The target was the bacterial growth inhibitor PemK: MHKVGDIVLTPFPFTDLSGNKVRPALILGVQGGGDDVAVCFISSIPKNKSHKFDILIDSKDSYFPKTGLKLKSVIKATKIATLDKIVMLGKIGELDDKTMGKVKNVLKTYFEI

The starting binder was a nanobody (VHH): ELQLVESGGGLVQAGGSLTVSCAASGFPINEVWMGWSRQAPGKERELVAGIDGEEEPSFADTVKGRFTISRDNAKNTLYLQMNSLKPEDTAMYYCARTPEPRGSEDYELYWGQGTQVTVSG

The site combined a nonpolar patch of PemK, including L9, V22 and L89, with exposed backbone and nearby charges. The binder's CDR3 loop laid T98, Y107 and L109 on this patch, and the latter two made backbone hydrogen bonds with target V22 and N20. Binder W33 in CDR1 and D52 in CDR2 met the target stretch from L89 to K91, while framework residues R45 and L47 touched target L17. Numbering is sequential along each chain and follows no antibody scheme. All structures and binding outcomes here were computed, not measured.

The first candidate, with P99E, G103A and E108R in CDR3, ranked higher than the start and became the working design. Position 99 lost its contact with target L9, position 103 still only grazed target K70, and R108 kept target N20 but no longer packed against K21. Meanwhile, binder Y107 gained a hydrogen bond to the backbone of target G68 and contact with target I92. The benefit may have been indirect, and no single mutation could be credited.

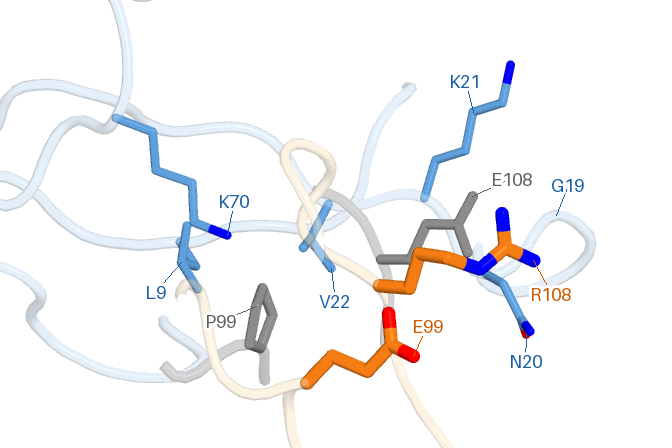
E108R and P99E, with old side chains in gray, new ones in orange, and target residues including L9, N20 and K21 in blue. Each close-up shows one of several predicted models, with close polar atoms joined by dashes; a bond that most other predictions lack is treated as absent in the text.

S58E in CDR2, with T98K and L109R in CDR3, was predicted to destabilize the complex greatly. The original residues had rested on target I86, L9, V22 and L89, all nonpolar. Burying charges there would plausibly be costly, but the candidate yielded no reliable pose in which to check this.

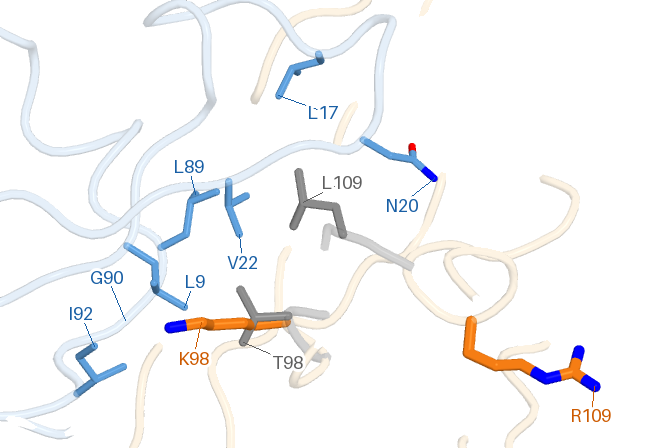
T98K and L109R, laid onto the earlier pose near target L9, V22 and L89.

With E105N alone, predicted affinity rose, and this CDR3 mutation was carried forward. The glutamate had leaned on target L71, whereas the asparagine touched target P24 and formed hydrogen bonds to target S73 and the K70 backbone. An amide can donate hydrogen bonds as well as accept them, which probably suited this spot better than a carboxylate.

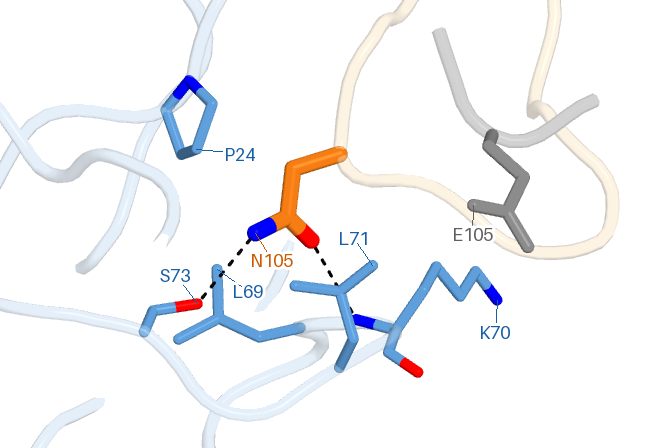
E105N among target P24, K70, L71 and S73, with the old binder laid onto the new pose.

A candidate with one mutation in each CDR, W33L, E55Y and N105D, ranked far lower. L33 retained contact with target L89 and G90, and Y55 spread over the target's N-terminal region, hydrogen-bonding to D6. However, D105 lost the asparagine's hydrogen bonds, and the binder framework let go of target L17. The tyrosine's broader contact evidently did not compensate for the combined changes.

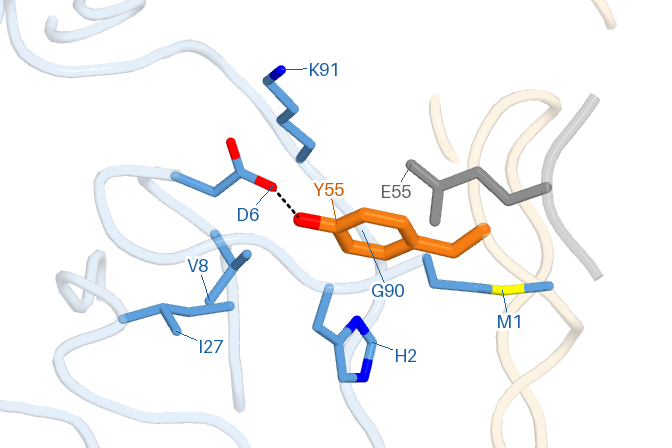
E55Y beside target M1, H2, D6, V8 and K91.

The CDR3 combination R102E, N105V and R108I was computed to be strongly unfavorable, and its placement was uncertain. Both arginines had been at the margin of the interface, while valine could not reproduce the side-chain hydrogen bonds of N105. Either that loss or the loop's more negative charge may have mattered.

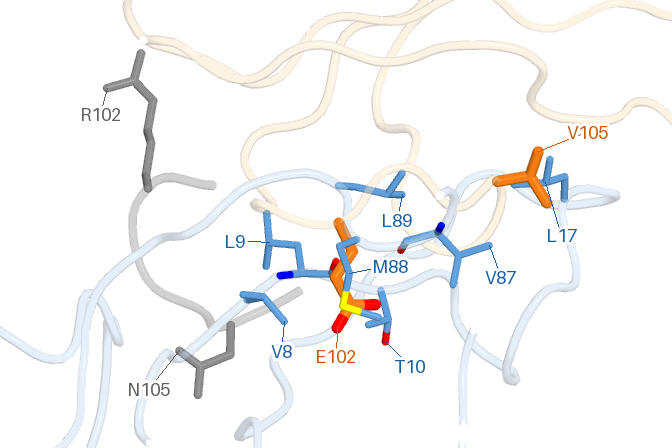
N105V and R102E, laid onto the earlier pose, with target residues including L9, L17 and L89.

D52Y, R102E and R108P together were inferior by the score. In CDR2, Y52 lay against target G90 and K91 but lacked the aspartate's hydrogen bond to the K91 backbone. The two CDR3 positions had little contact before or after, yet binder T98 lost its packing on target L9 and L89, perhaps because the loop had shifted.

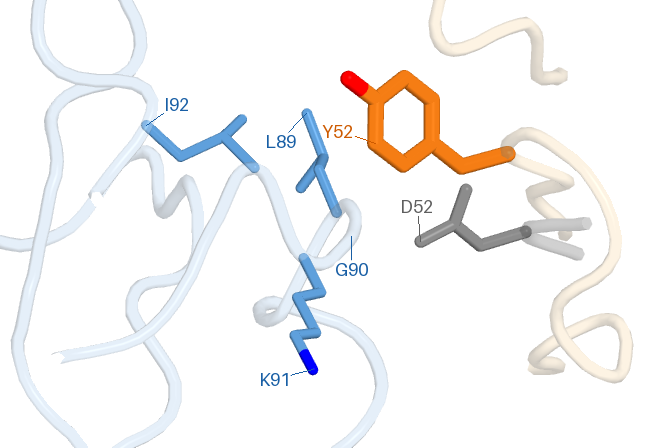
D52Y beside the target stretch from L89 to I92.

Introducing tryptophans through E55W, A103W and R108W made predicted affinity fall sharply. E55 had touched target M1 and hydrogen-bonded to its backbone, while the two CDR3 residues had only brushed the target. No dependable pose emerged, so crowding by the large rings remained a conjecture.

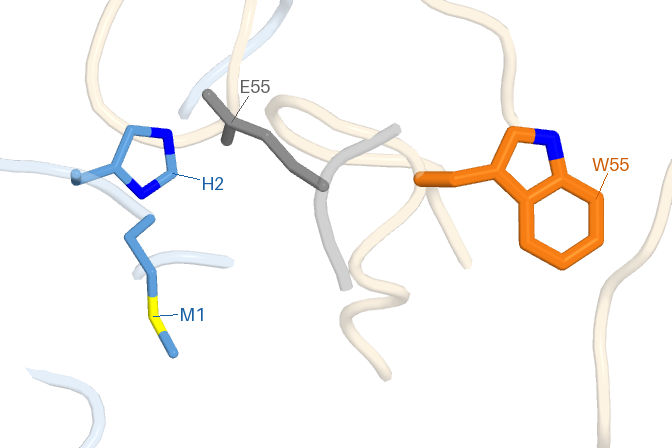
E55W, laid onto the earlier pose near target M1 and H2.

The single mutation N105R ranked lower than the working design. Arginine gave up the packing on target P24 and the hydrogen bonds to target K70 and S73, making only glancing contact with K70 and L71. Binder T98 and Y107 picked up contacts, but the long, charged side chain appeared a poor match for the niche that asparagine had occupied.

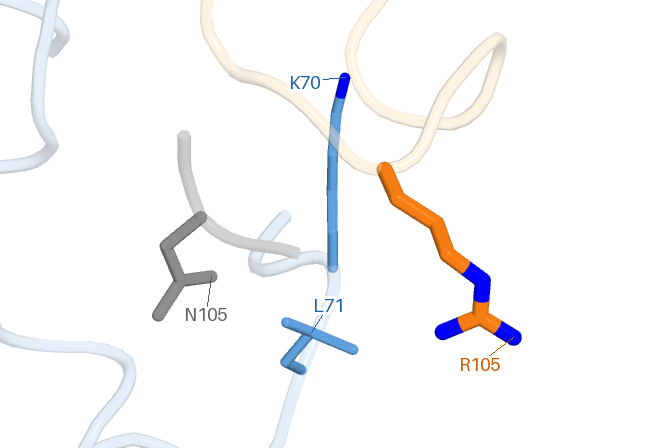
N105R near target K70 and L71, with the old binder laid onto the new pose.

P101L, also in CDR3, was predicted to stabilize the complex and joined the working design. Proline had scarcely reached target K70, whereas the backbone of L101 hydrogen-bonded to it. Binder N105 gained packing on target S44 and L69, as did binder D106 on target R23. Since the leucine side chain had no evident partner, the gain probably came from releasing proline's constraint on the loop.

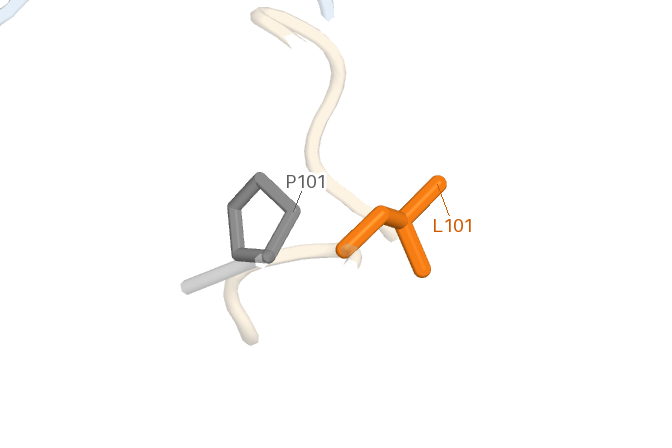
P101L, with no target residue close enough to be drawn.

G50T and F59L in CDR2, combined with Y107L in CDR3, proved far inferior by the score. G50 and F59 had lain at the edge of target I86, while Y107 had packed against target L9 and V22. Removal of the tyrosine ring was a plausible cause, though it was not isolated and the candidate could not be placed reliably.

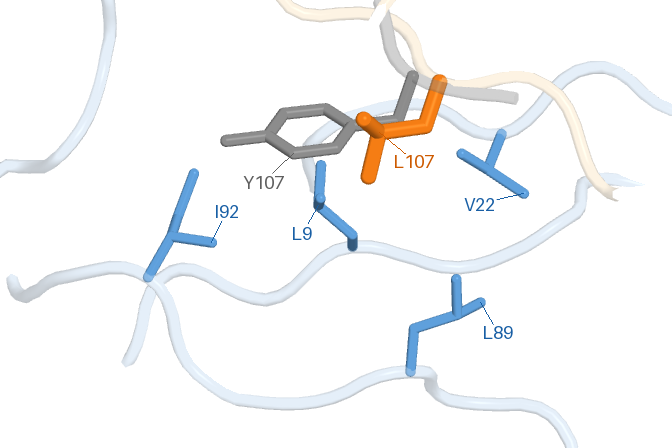
Y107L with target L9, V22, L89 and I92.

Predicted affinity also dropped steeply with E100D, L101Y and L109N, all in CDR3. E100 had formed a salt bridge with target K70, the partner of the L101 backbone, and L109 had covered target V22 and L89. A shorter acid might reach the lysine less well, and an amide would be a poor cover for nonpolar groups, but the new contacts were unresolved.

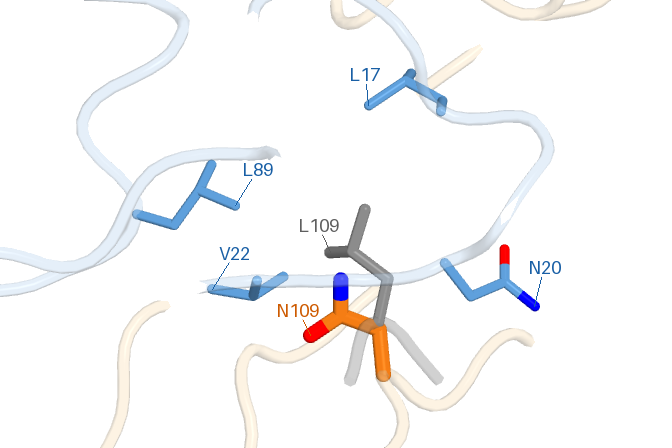
L109N, laid onto the earlier pose near target N20, V22 and L89.

The CDR3 set E99I, A103G and N105P was computed to be favorable and became the working design. Position 99 still had no lasting target contact, and the restored G103 only skimmed target L71. P105 packed against target S43 and S44, giving up the asparagine's hydrogen bonds. The contacts alone did not explain the gain, although proline may have held the loop in a suitable shape.

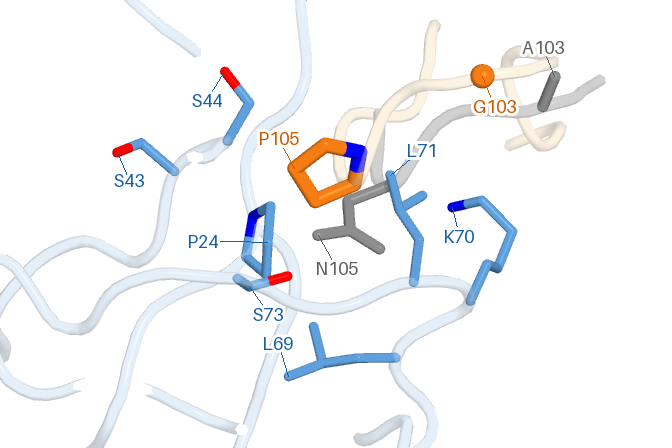
N105P and A103G near target S43, S44, L71 and S73.

A candidate bearing D52G, D106I and Y107N ranked far lower and had no well-defined pose. It removed the CDR2 side chain that bonded to the backbone of target K91, a CDR3 salt bridge to target R23, and the ring resting on target L9 and V22. Any of these losses could have contributed.

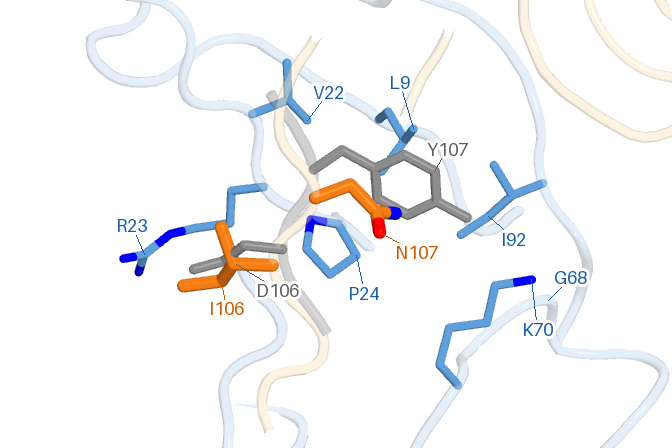
Y107N and D106I with target L9, V22 and R23.

G50R, D52T and D106Y were together predicted to destabilize the complex severely. Arginine added bulk where glycine had just reached target I86, and the aspartates that had engaged target K91 and R23 were again replaced. Crowding and lost polar pairing were reasonable explanations, though no trustworthy structure was available to distinguish them.

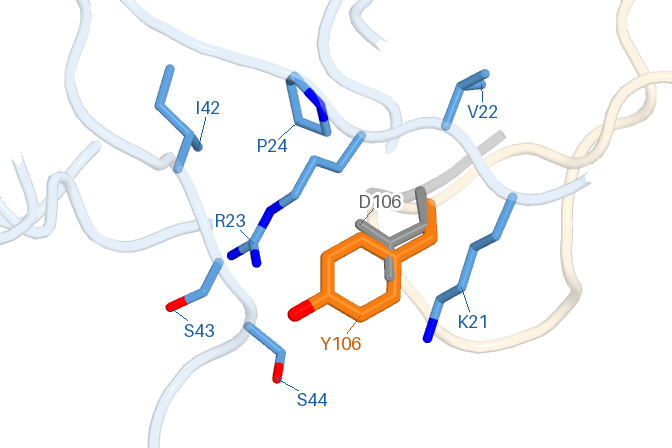
D106Y with target K21, R23, S43 and S44.

Y107W on its own was computed to be unfavorable. Tryptophan preserved the backbone hydrogen bond to target V22 and the packing on L9 and V22, and it also reached target P24, K70 and I92. Binder P105, however, lost contact with target S43. The larger ring may have displaced the neighboring part of CDR3, and more contact did not mean a better predicted fit.

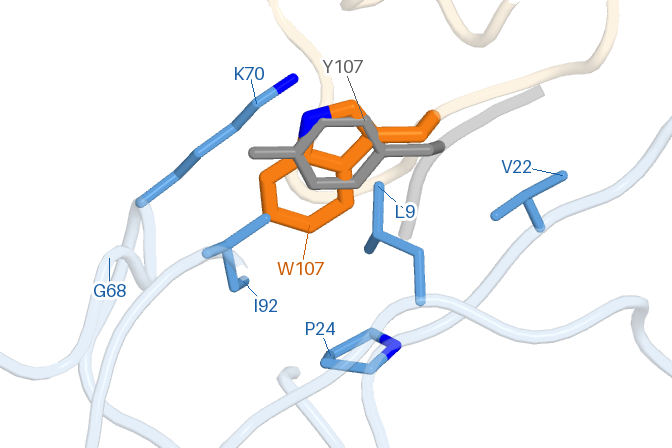
Y107W among target L9, V22, P24, K70 and I92.

With E100D, Y107F and R108Y in CDR3, predicted affinity fell a long way. The mutations shortened a side chain that had touched target K70, removed the hydroxyl from the ring on target L9 and V22, and replaced a peripheral arginine. Two were chemically conservative, yet the pose became uncertain, and the earlier contacts did not identify the cause.

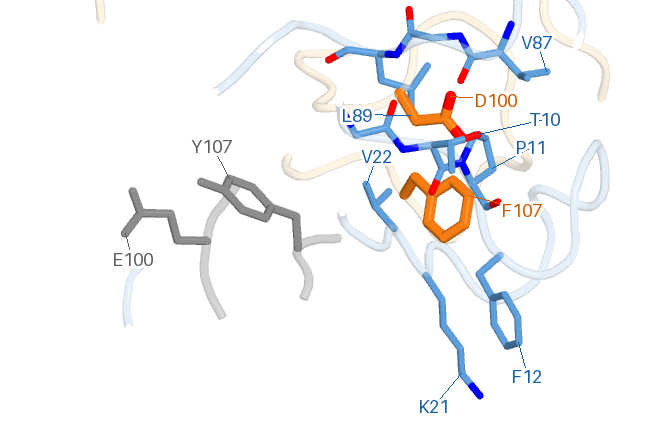
Y107F and E100D, laid onto the earlier pose, with target residues including L9, V22 and L89.

T98V, D106I and L109N gave a candidate that was far inferior by the score and sat differently on PemK. Within CDR3, V98 left target L9 while keeping L89, I106 lost the salt bridge to target R23, and N109 exchanged the backbone bond with target N20 for bonds to the backbone of target I86 and V87. These new contacts apparently could not replace the original arrangement.

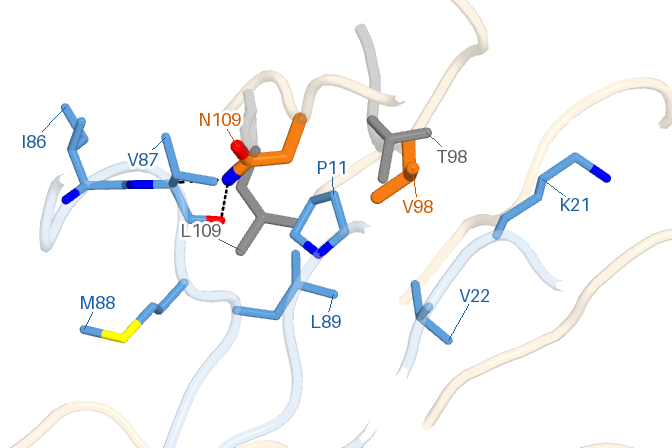
L109N and T98V near target P11, I86, V87 and L89, with the old binder laid onto the new pose.

The best design overall was the one produced by E99I, A103G and N105P. It ranked far higher than the start, from which it differed by P99I, P101L, E105P and E108R, and its interface was predicted with confidence.

Its sequence was: ELQLVESGGGLVQAGGSLTVSCAASGFPINEVWMGWSRQAPGKERELVAGIDGEEEPSFADTVKGRFTISRDNAKNTLYLQMNSLKPEDTAMYYCARTIELRGSPDYRLYWGQGTQVTVSG

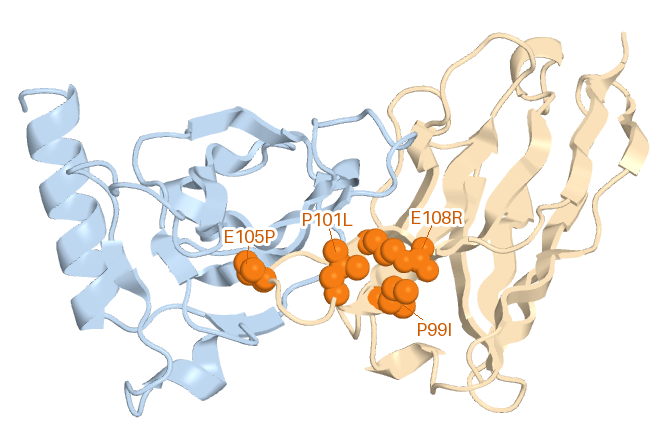
The whole final complex, with the target in pale blue, the binder in pale orange, and side chains that differ from the start as orange spheres.

The predictions favored a binder whose CDR3 covered target L9, V22 and L89 with uncharged side chains while pairing with the backbone of target N20 and V22. Binder T98, Y107 and L109 filled this role, with tyrosine preferred to tryptophan at 107. Around them, binder W33 supplied a ring against target L89 and G90, D52 accepted a hydrogen bond from the target K91 backbone, and D106 paired with target R23. Every candidate that altered these residues ranked lower, although only position 107 was tested alone. The framework added packing on target L17 and a salt bridge from binder K64 to target D35.

The predicted gains came from CDR3 positions beside those anchors. Leucine was preferred to proline at 101. At 105, asparagine outranked glutamate and arginine, and proline was favored in the company of I99 and G103, whereas combinations containing aspartate or valine there fared poorly. The predictions thus favored adjusting the loop while preserving its anchors, and they disfavored combinations that put charges or amides on the nonpolar patch, removed the paired aspartates, or loaded the rim with large rings.